Side chains at a nanobody interface with LYR motif-containing protein 2

The surface this nanobody covers on LYR motif-containing protein 2 from Zygoptera is almost entirely helical, and mixes aromatic and aliphatic side chains with acidic ones. All structures and effects here are computed, with changes judged by comparing predicted interfaces, and nothing is measured.

Target sequence: MAGKITPTLSLKQFMMRKQVLGLYRSILRTIREVPGEKNKKELKDWVRADFRSNMHVIDENAVKVLLQHGKTFQEELRRSLSMSR

Starting nanobody sequence: QVQLQQSGGGLVQAGGSLRLSCAASGRTSSTKLIGWFRQAPGKEREFVGGILLIINMKTYADSVRGRFTISRDDAKATVYLQMNSLKPEDTAVYYCATGRGLLGFRSPDGMDIWGQGTQVTVSS

In silico complex, binder last:
Amino acid sequence: MAGKITPTLSLKQFMMRKQVLGLYRSILRTIREVPGEKNKKELKDWVRADFRSNMHVIDENAVKVLLQHGKTFQEELRRSLSMSR
Amino acid sequence: QVQLQQSGGGLVQAGGSLRLSCAASGRTSSTKLIGWFRQAPGKEREFVGGILLIINMKTYADSVRGRFTISRDDAKATVYLQMNSLKPEDTAVYYCATGRGLLGFRSPDGMDIWGQGTQVTVSS
């Protein structure tokens, strides 16, 4: 039987995972400002599902792309929220 | 499953306008975003603009910001791309697309379902 041992992340992989988690938390904080409790909940659920789909990605280039997409999304969300005021 | 049916496009002189349509059919309640992409001959597909439907959040590539606008008609399950002040460099096949991934919606790789494309040609 292939082992049930979970591989330990390298230092680099660990640091990249911390960046992804930090970005995820920052996005969820920004979503708190979205008007409408239904829309806010739906968007939070969507972000959480998107994060779960990507949480096991360890390829360095794939993580960099994910971080870039997330930062761009957060920037556009903040822009959208400031315009709706 | 969702299907995206595109319409609009054609030939227009520089400075002119066109409106593209992207109509969703099938399980339209599961469509949460629409992205617009374009592909000129010999180039890769590039993001043009997109909308997250649940919060009506619209975003645009810098090359089209201020000239292109996205609108929607929920009764028809249709998203529109209004293209104004068209330039010859806007000539391309335009695609609408949807997908399940939120963070990657500005990337072609983040899309699961594509419309068939429509040609937009802008002449001098």

Numbering is sequential along each chain, not by an antibody scheme. Initially, the binder's CDR1 touches target W46, CDR2 reaches from target N39 and L43 across to E76 and S80, and CDR3 lies against target V47, D50, H69 and F73. Each candidate alters the binder and is compared with the baseline, the best design so far.

We begin with T to P at position 59, L to E at 102, G to L at 104 and F to L at 105. Predicted affinity turns out lower. Proline gives up the hydrogen bond to target E76, and glutamate puts a negative charge beside target D50. Either could be costly, and the baseline stays.

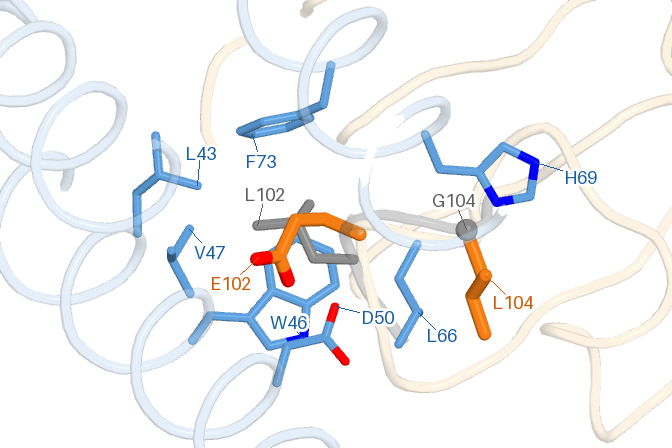
L to E at 102 and G to L at 104 near target W46, D50 and H69, with old side chains gray, new ones orange and target residues blue. The close-ups each come from a single predicted structure, whose polar contacts are dashed; a bond that most other predictions lack is treated as absent in the text.

Changing I to K at position 54 and R to L at 100 renders the binder less potent in the model. Position 100 keeps its backbone hydrogen bond to target W46. Lysine gains a salt bridge to target E42 but loses isoleucine's backbone bond to N39 and packing on L43 and W46, probably a poor exchange.

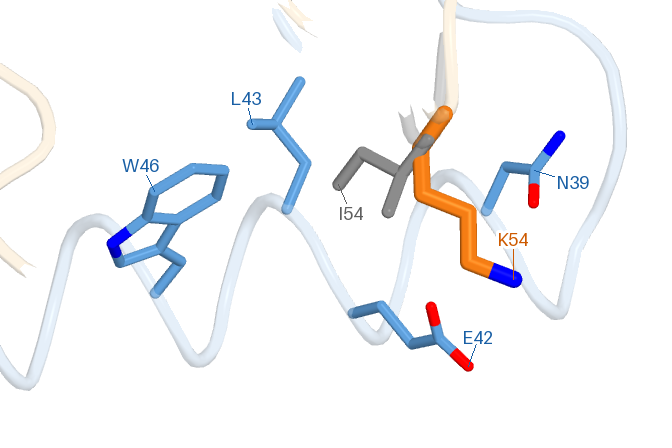
I to K at 54, with target N39, E42, L43 and W46.

Under G to A at position 104, predicted binding is improved. Both residues only graze target H69, so contacts do not explain the gain, though alanine may steady CDR3 by restricting its backbone. This becomes the baseline.

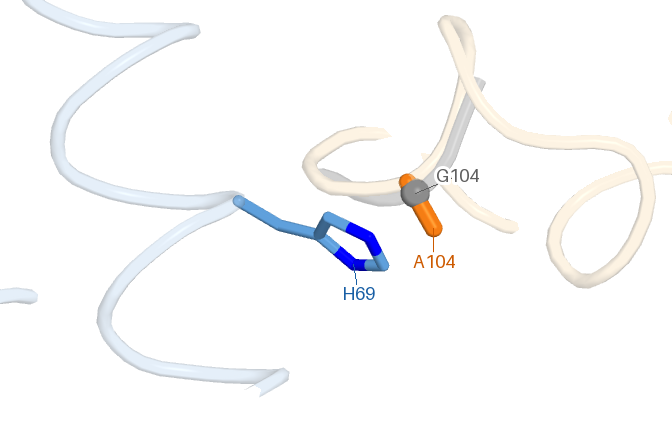
G to A at 104, with target H69.

Following L to M at position 52 and M to F at 57, computed affinity is lower. Position 52 still rests on target W46 and F73, but the ring at 57 misses target S80, and hydrogen bonds to target N39 and E76 disappear. The rigid ring may fit less well than flexible methionine.

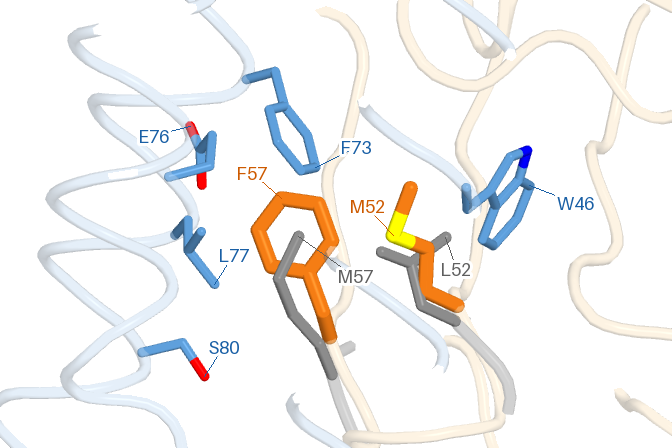
M to F at 57 and L to M at 52, with target W46, F73, E76 and S80.

The pair K to Q at position 32 and I to R at 54 makes the binder far less potent in prediction. Glutamine scarcely reaches target W46, where lysine packs. Arginine pairs with target E42, but approaches the like-charged K38 and loses N39 and L43. Again, a salt bridge seems insufficient compensation.

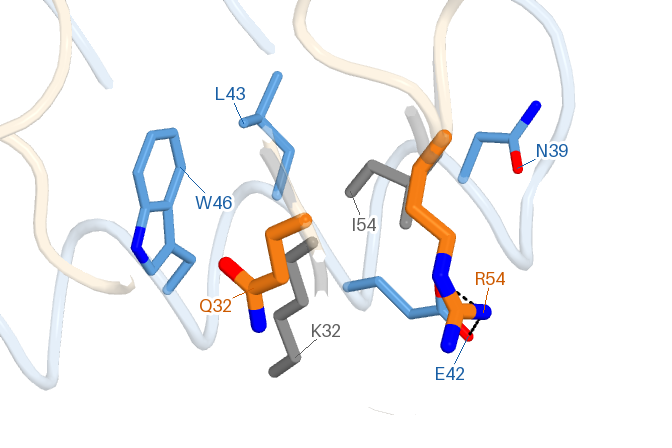
I to R at 54 and K to Q at 32, with target E42, L43 and W46.

With G to Y at position 101, modelled binding is roughly preserved. Tyrosine packs on target D50, which glycine only brushes, and binder L103 gains contacts with target D50 and F51. Losses at target N39, V47 and F73 may offset this. The change is not kept.

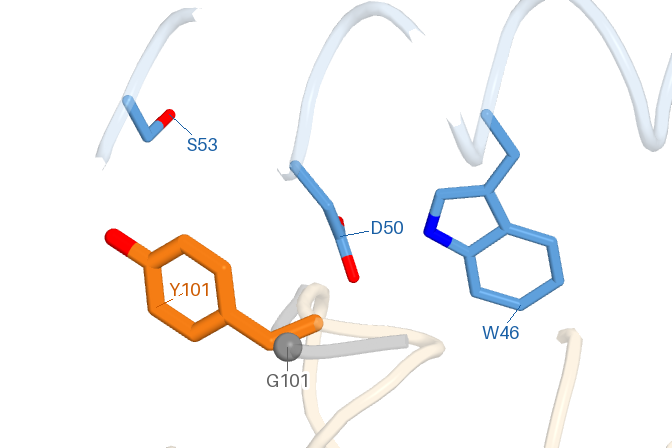
G to Y at 101, with target W46, D50 and S53.

Affinity after I to G at position 54 is predicted to be lower. Packing on target E42 and L43 vanishes, along with the backbone bond to N39. This single change suggests that isoleucine both covers the target helix and positions its own backbone.

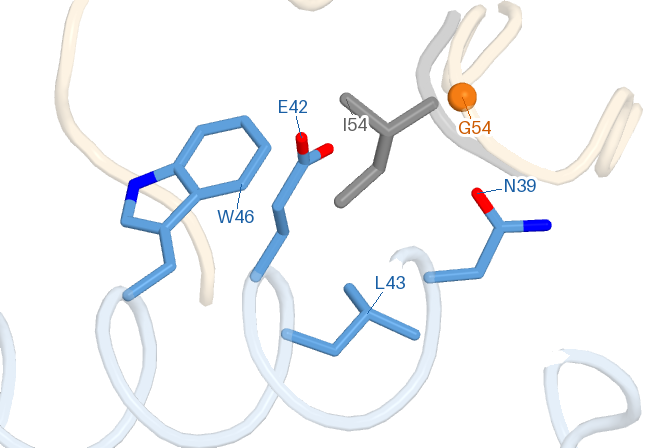
I to G at 54, with target N39, E42 and L43.

Combining L to I at position 52, L to F at 53, G to Y at 101 and L to V at 102 renders the binder more potent in the model. Position 52 keeps its partners, and 53 has no steady contact. Y101 packs on target D50, while the smaller V102 stops packing there but keeps its backbone bond. Binder L103 trades target Y24, I27 and G70 for V47, F51 and a backbone bond to D50. CDR3 may sit better, but no single change can claim the gain. All four enter the baseline.

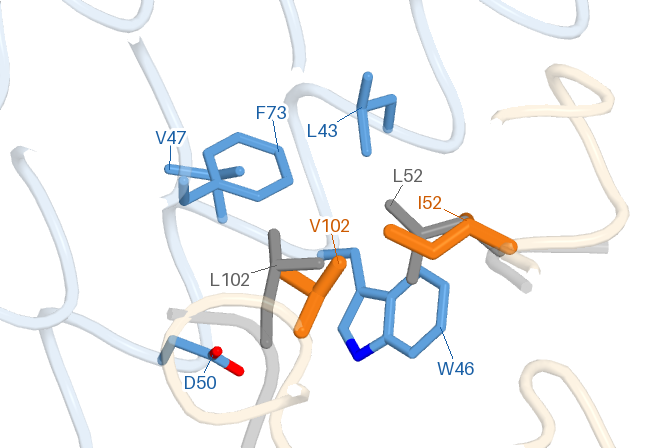
L to V at 102 and L to I at 52, with target W46, V47, D50 and F73.

Under L to H at position 33 and R to K at 100, computed binding is improved. Both positions lose contact with target W46, while binder I54 gains packing there and binder S107 forms a hydrogen bond to target H69. Other contacts lapse, including binder R65's salt bridge to target E76, so the cause is unclear. Both changes carry forward.

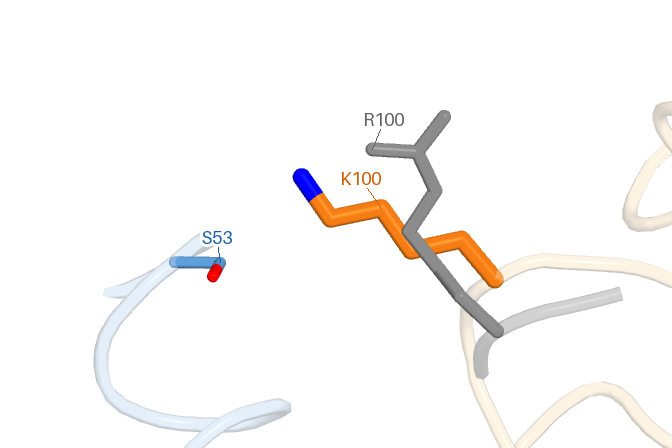
R to K at 100, with target S53.

Following I to V at position 52, M to A at 57, Y to V at 101 and S to N at 107, predicted affinity is far lower. The model cannot place the binder reliably, so new contacts are unknown. Shortening the side chains that cover target F73, L77 and D50 plausibly removes too much packing.

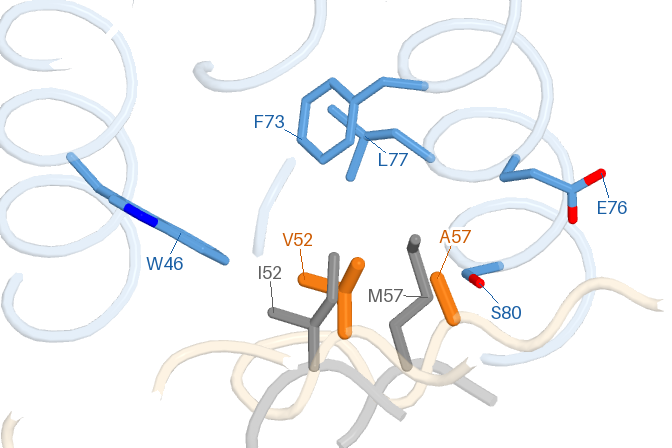
M to A at 57 and I to V at 52, with target F73, E76, L77 and S80.

Changing I to P at position 55, V to D at 102, L to E at 103 and D to I at 109 leaves the binder far less potent in prediction. No dependable binding arrangement emerges. Two acids replace hydrophobic residues beside target D50, so repulsion is plausible, though proline could also disturb the contact with target L43.

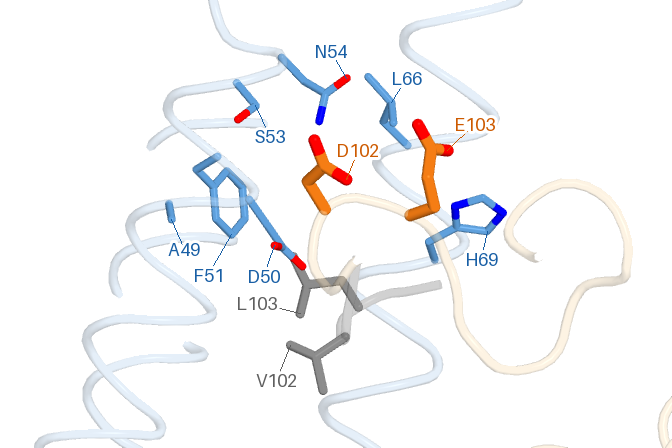
L to E at 103 and V to D at 102, laid onto the baseline pose, with target D50, F51 and H69.

With I to Q at position 54, modelled binding is impaired. Glutamine still packs on target N39, E42 and W46, and hydrogen bonds to N39 and E42 replace the backbone bond. Polar groups must shed water to make such bonds, which may explain why they bring no benefit.

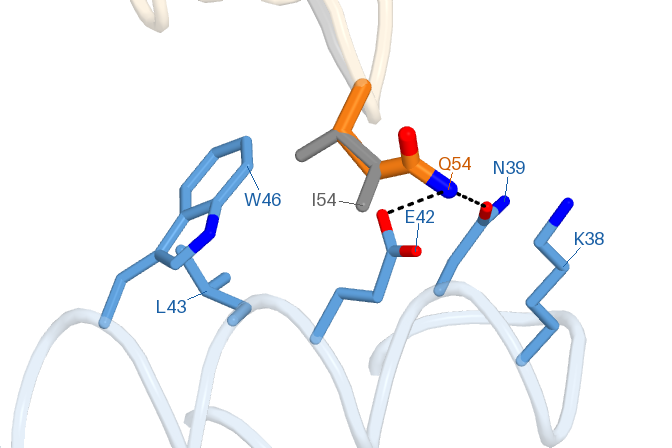
I to Q at 54, with target N39, E42 and W46.

Expected affinity after K to R at position 32, I to W at 52, L to D at 103 and A to R at 104 turns out far lower. The binder's placement becomes uncertain. Aspartate is ill suited to leucine's site among target V47, F51 and F73, and the larger residues may crowd the interface, but their effects cannot be separated.

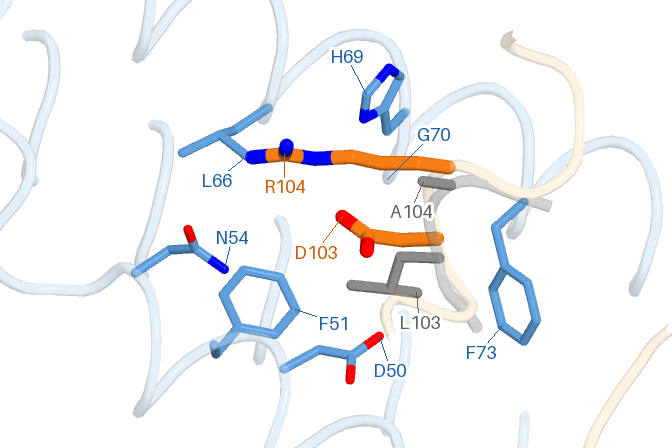
L to D at 103 and A to R at 104, laid onto the baseline pose, with target D50, F51, H69 and F73.

Changing L to I at position 103 renders the binder neither clearly more nor less potent in the model. Isoleucine keeps the packing on target V47, D50, F51 and F73 and the backbone bond to D50. The site apparently accepts either branching pattern. Leucine stays.

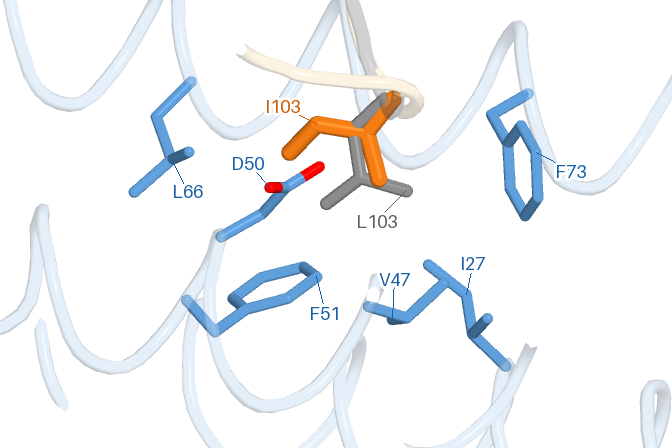
L to I at 103, with target V47, D50, F51 and F73.

Under I to H at position 54 and S to M at 107, predicted binding is severely impaired. Histidine packs broadly and bonds to target N39 and E42, replacing isoleucine's backbone bond. Methionine touches target H69 but loses serine's hydrogen bond. Both may contribute, though the contacts hardly explain so large a drop.

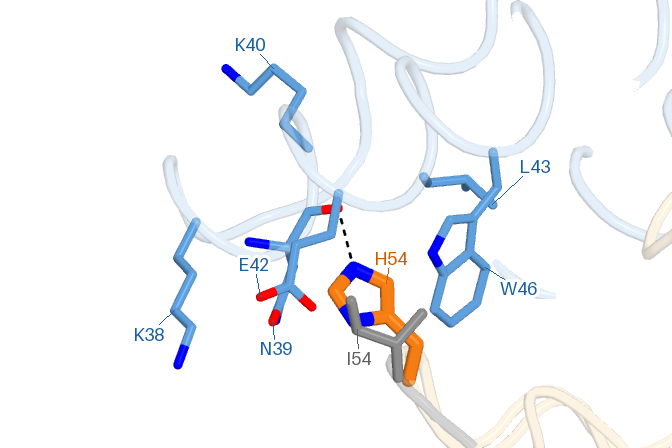
I to H at 54, with target N39, E42, L43 and W46.

Following K to R at position 100, computed affinity is essentially unchanged. Both side chains are positive and only skim target D50. Lysine stays, although this reversal hints that the earlier paired gain owes more to binder H33.

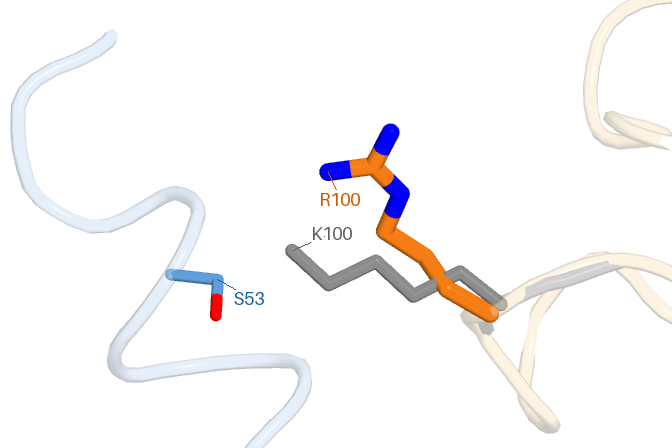
K to R at 100, with target S53.

Changing L to N at position 103 makes the binder far less potent in prediction. Asparagine adds a hydrogen bond to target D50 and touches H69, but abandons V47, F51 and F73. Since the two side chains are similar in size, lost hydrophobic packing is the likely cause.

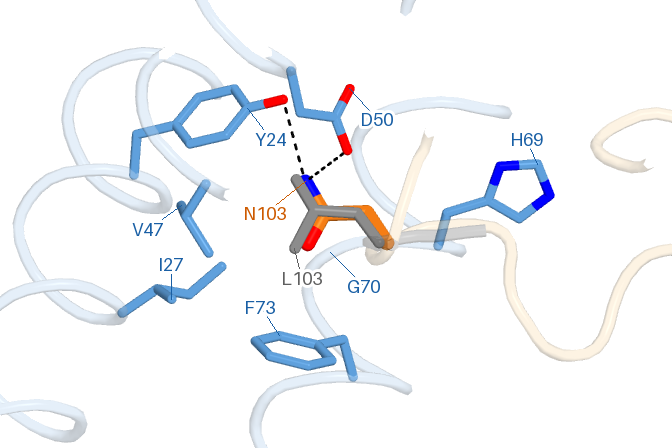
L to N at 103, with target V47, D50, H69 and F73.

With Y to H at position 101, L to F at 103, F to I at 105 and D to G at 112, modelled binding is impaired. H101 bonds to target D50 but leaves S53, F103 trades target F51 for I27 and G70, and I105 loses target F73 and E76. Position 112 stays out of contact. Disrupted packing may be responsible, but no one change is isolated.

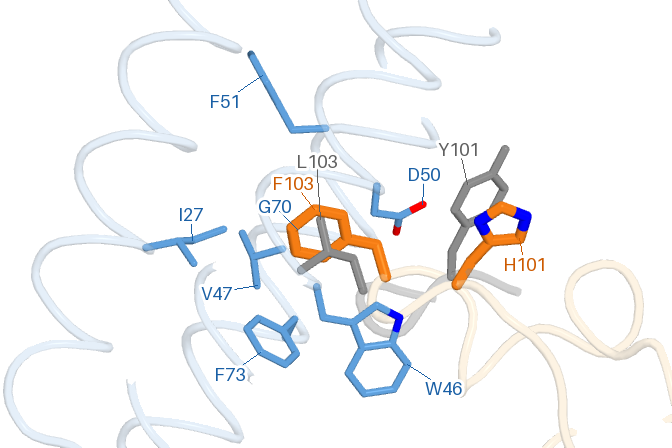
L to F at 103 and Y to H at 101, with target I27, D50, F51 and F73.

Affinity following V to K at position 102 is predicted to be far lower. Lysine forms no salt bridge with target D50. Valine's packing on target W46 is lost, the backbone bond moves from D50 to W46, and binder Y101 leaves target D50 and S53. The charged chain seems to unseat this part of CDR3.

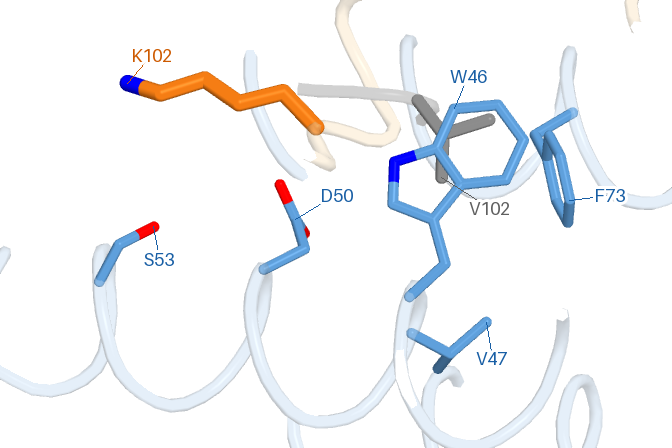
V to K at 102, with target W46, D50 and S53.

The best design overall therefore carries H33, I52, F53, K100, Y101, V102 and A104. It has a confidently modelled interface and is predicted to bind far better than the starting nanobody.

Final sequence: QVQLQQSGGGLVQAGGSLRLSCAASGRTSSTKHIGWFRQAPGKEREFVGGIIFIINMKTYADSVRGRFTISRDDAKATVYLQMNSLKPEDTAVYYCATGKYVLAFRSPDGMDIWGQGTQVTVSS

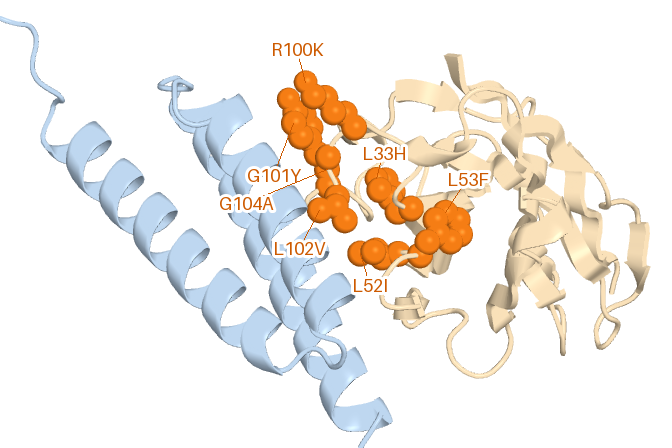
The final complex, with the target pale blue, the binder pale orange and side chains that differ from the start as orange spheres.

For this target, the predictions favor hydrophobic packing anchored by backbone hydrogen bonds. Binder position 103 wants leucine or isoleucine against target V47, F51 and F73, and 102 suits a modest aliphatic residue against target W46, with both backbones bonded to target D50. Position 54 favors isoleucine beside target N39, E42 and W46, and alanine outperforms glycine at 104.

On weaker evidence from grouped changes, the predictions support keeping binder K32 on target W46, I52 on target F73, I55 on target L43, M57 on target L77 and S80, and F105 on target F73, along with small hydroxyl residues at 59 and 107 that bond to target E76 and H69. Position 100 accepts lysine or arginine. They disfavor charge at 102 and polar or charged side chains at 54 and 103, even where these offer a new hydrogen bond or salt bridge to the target's acidic residues.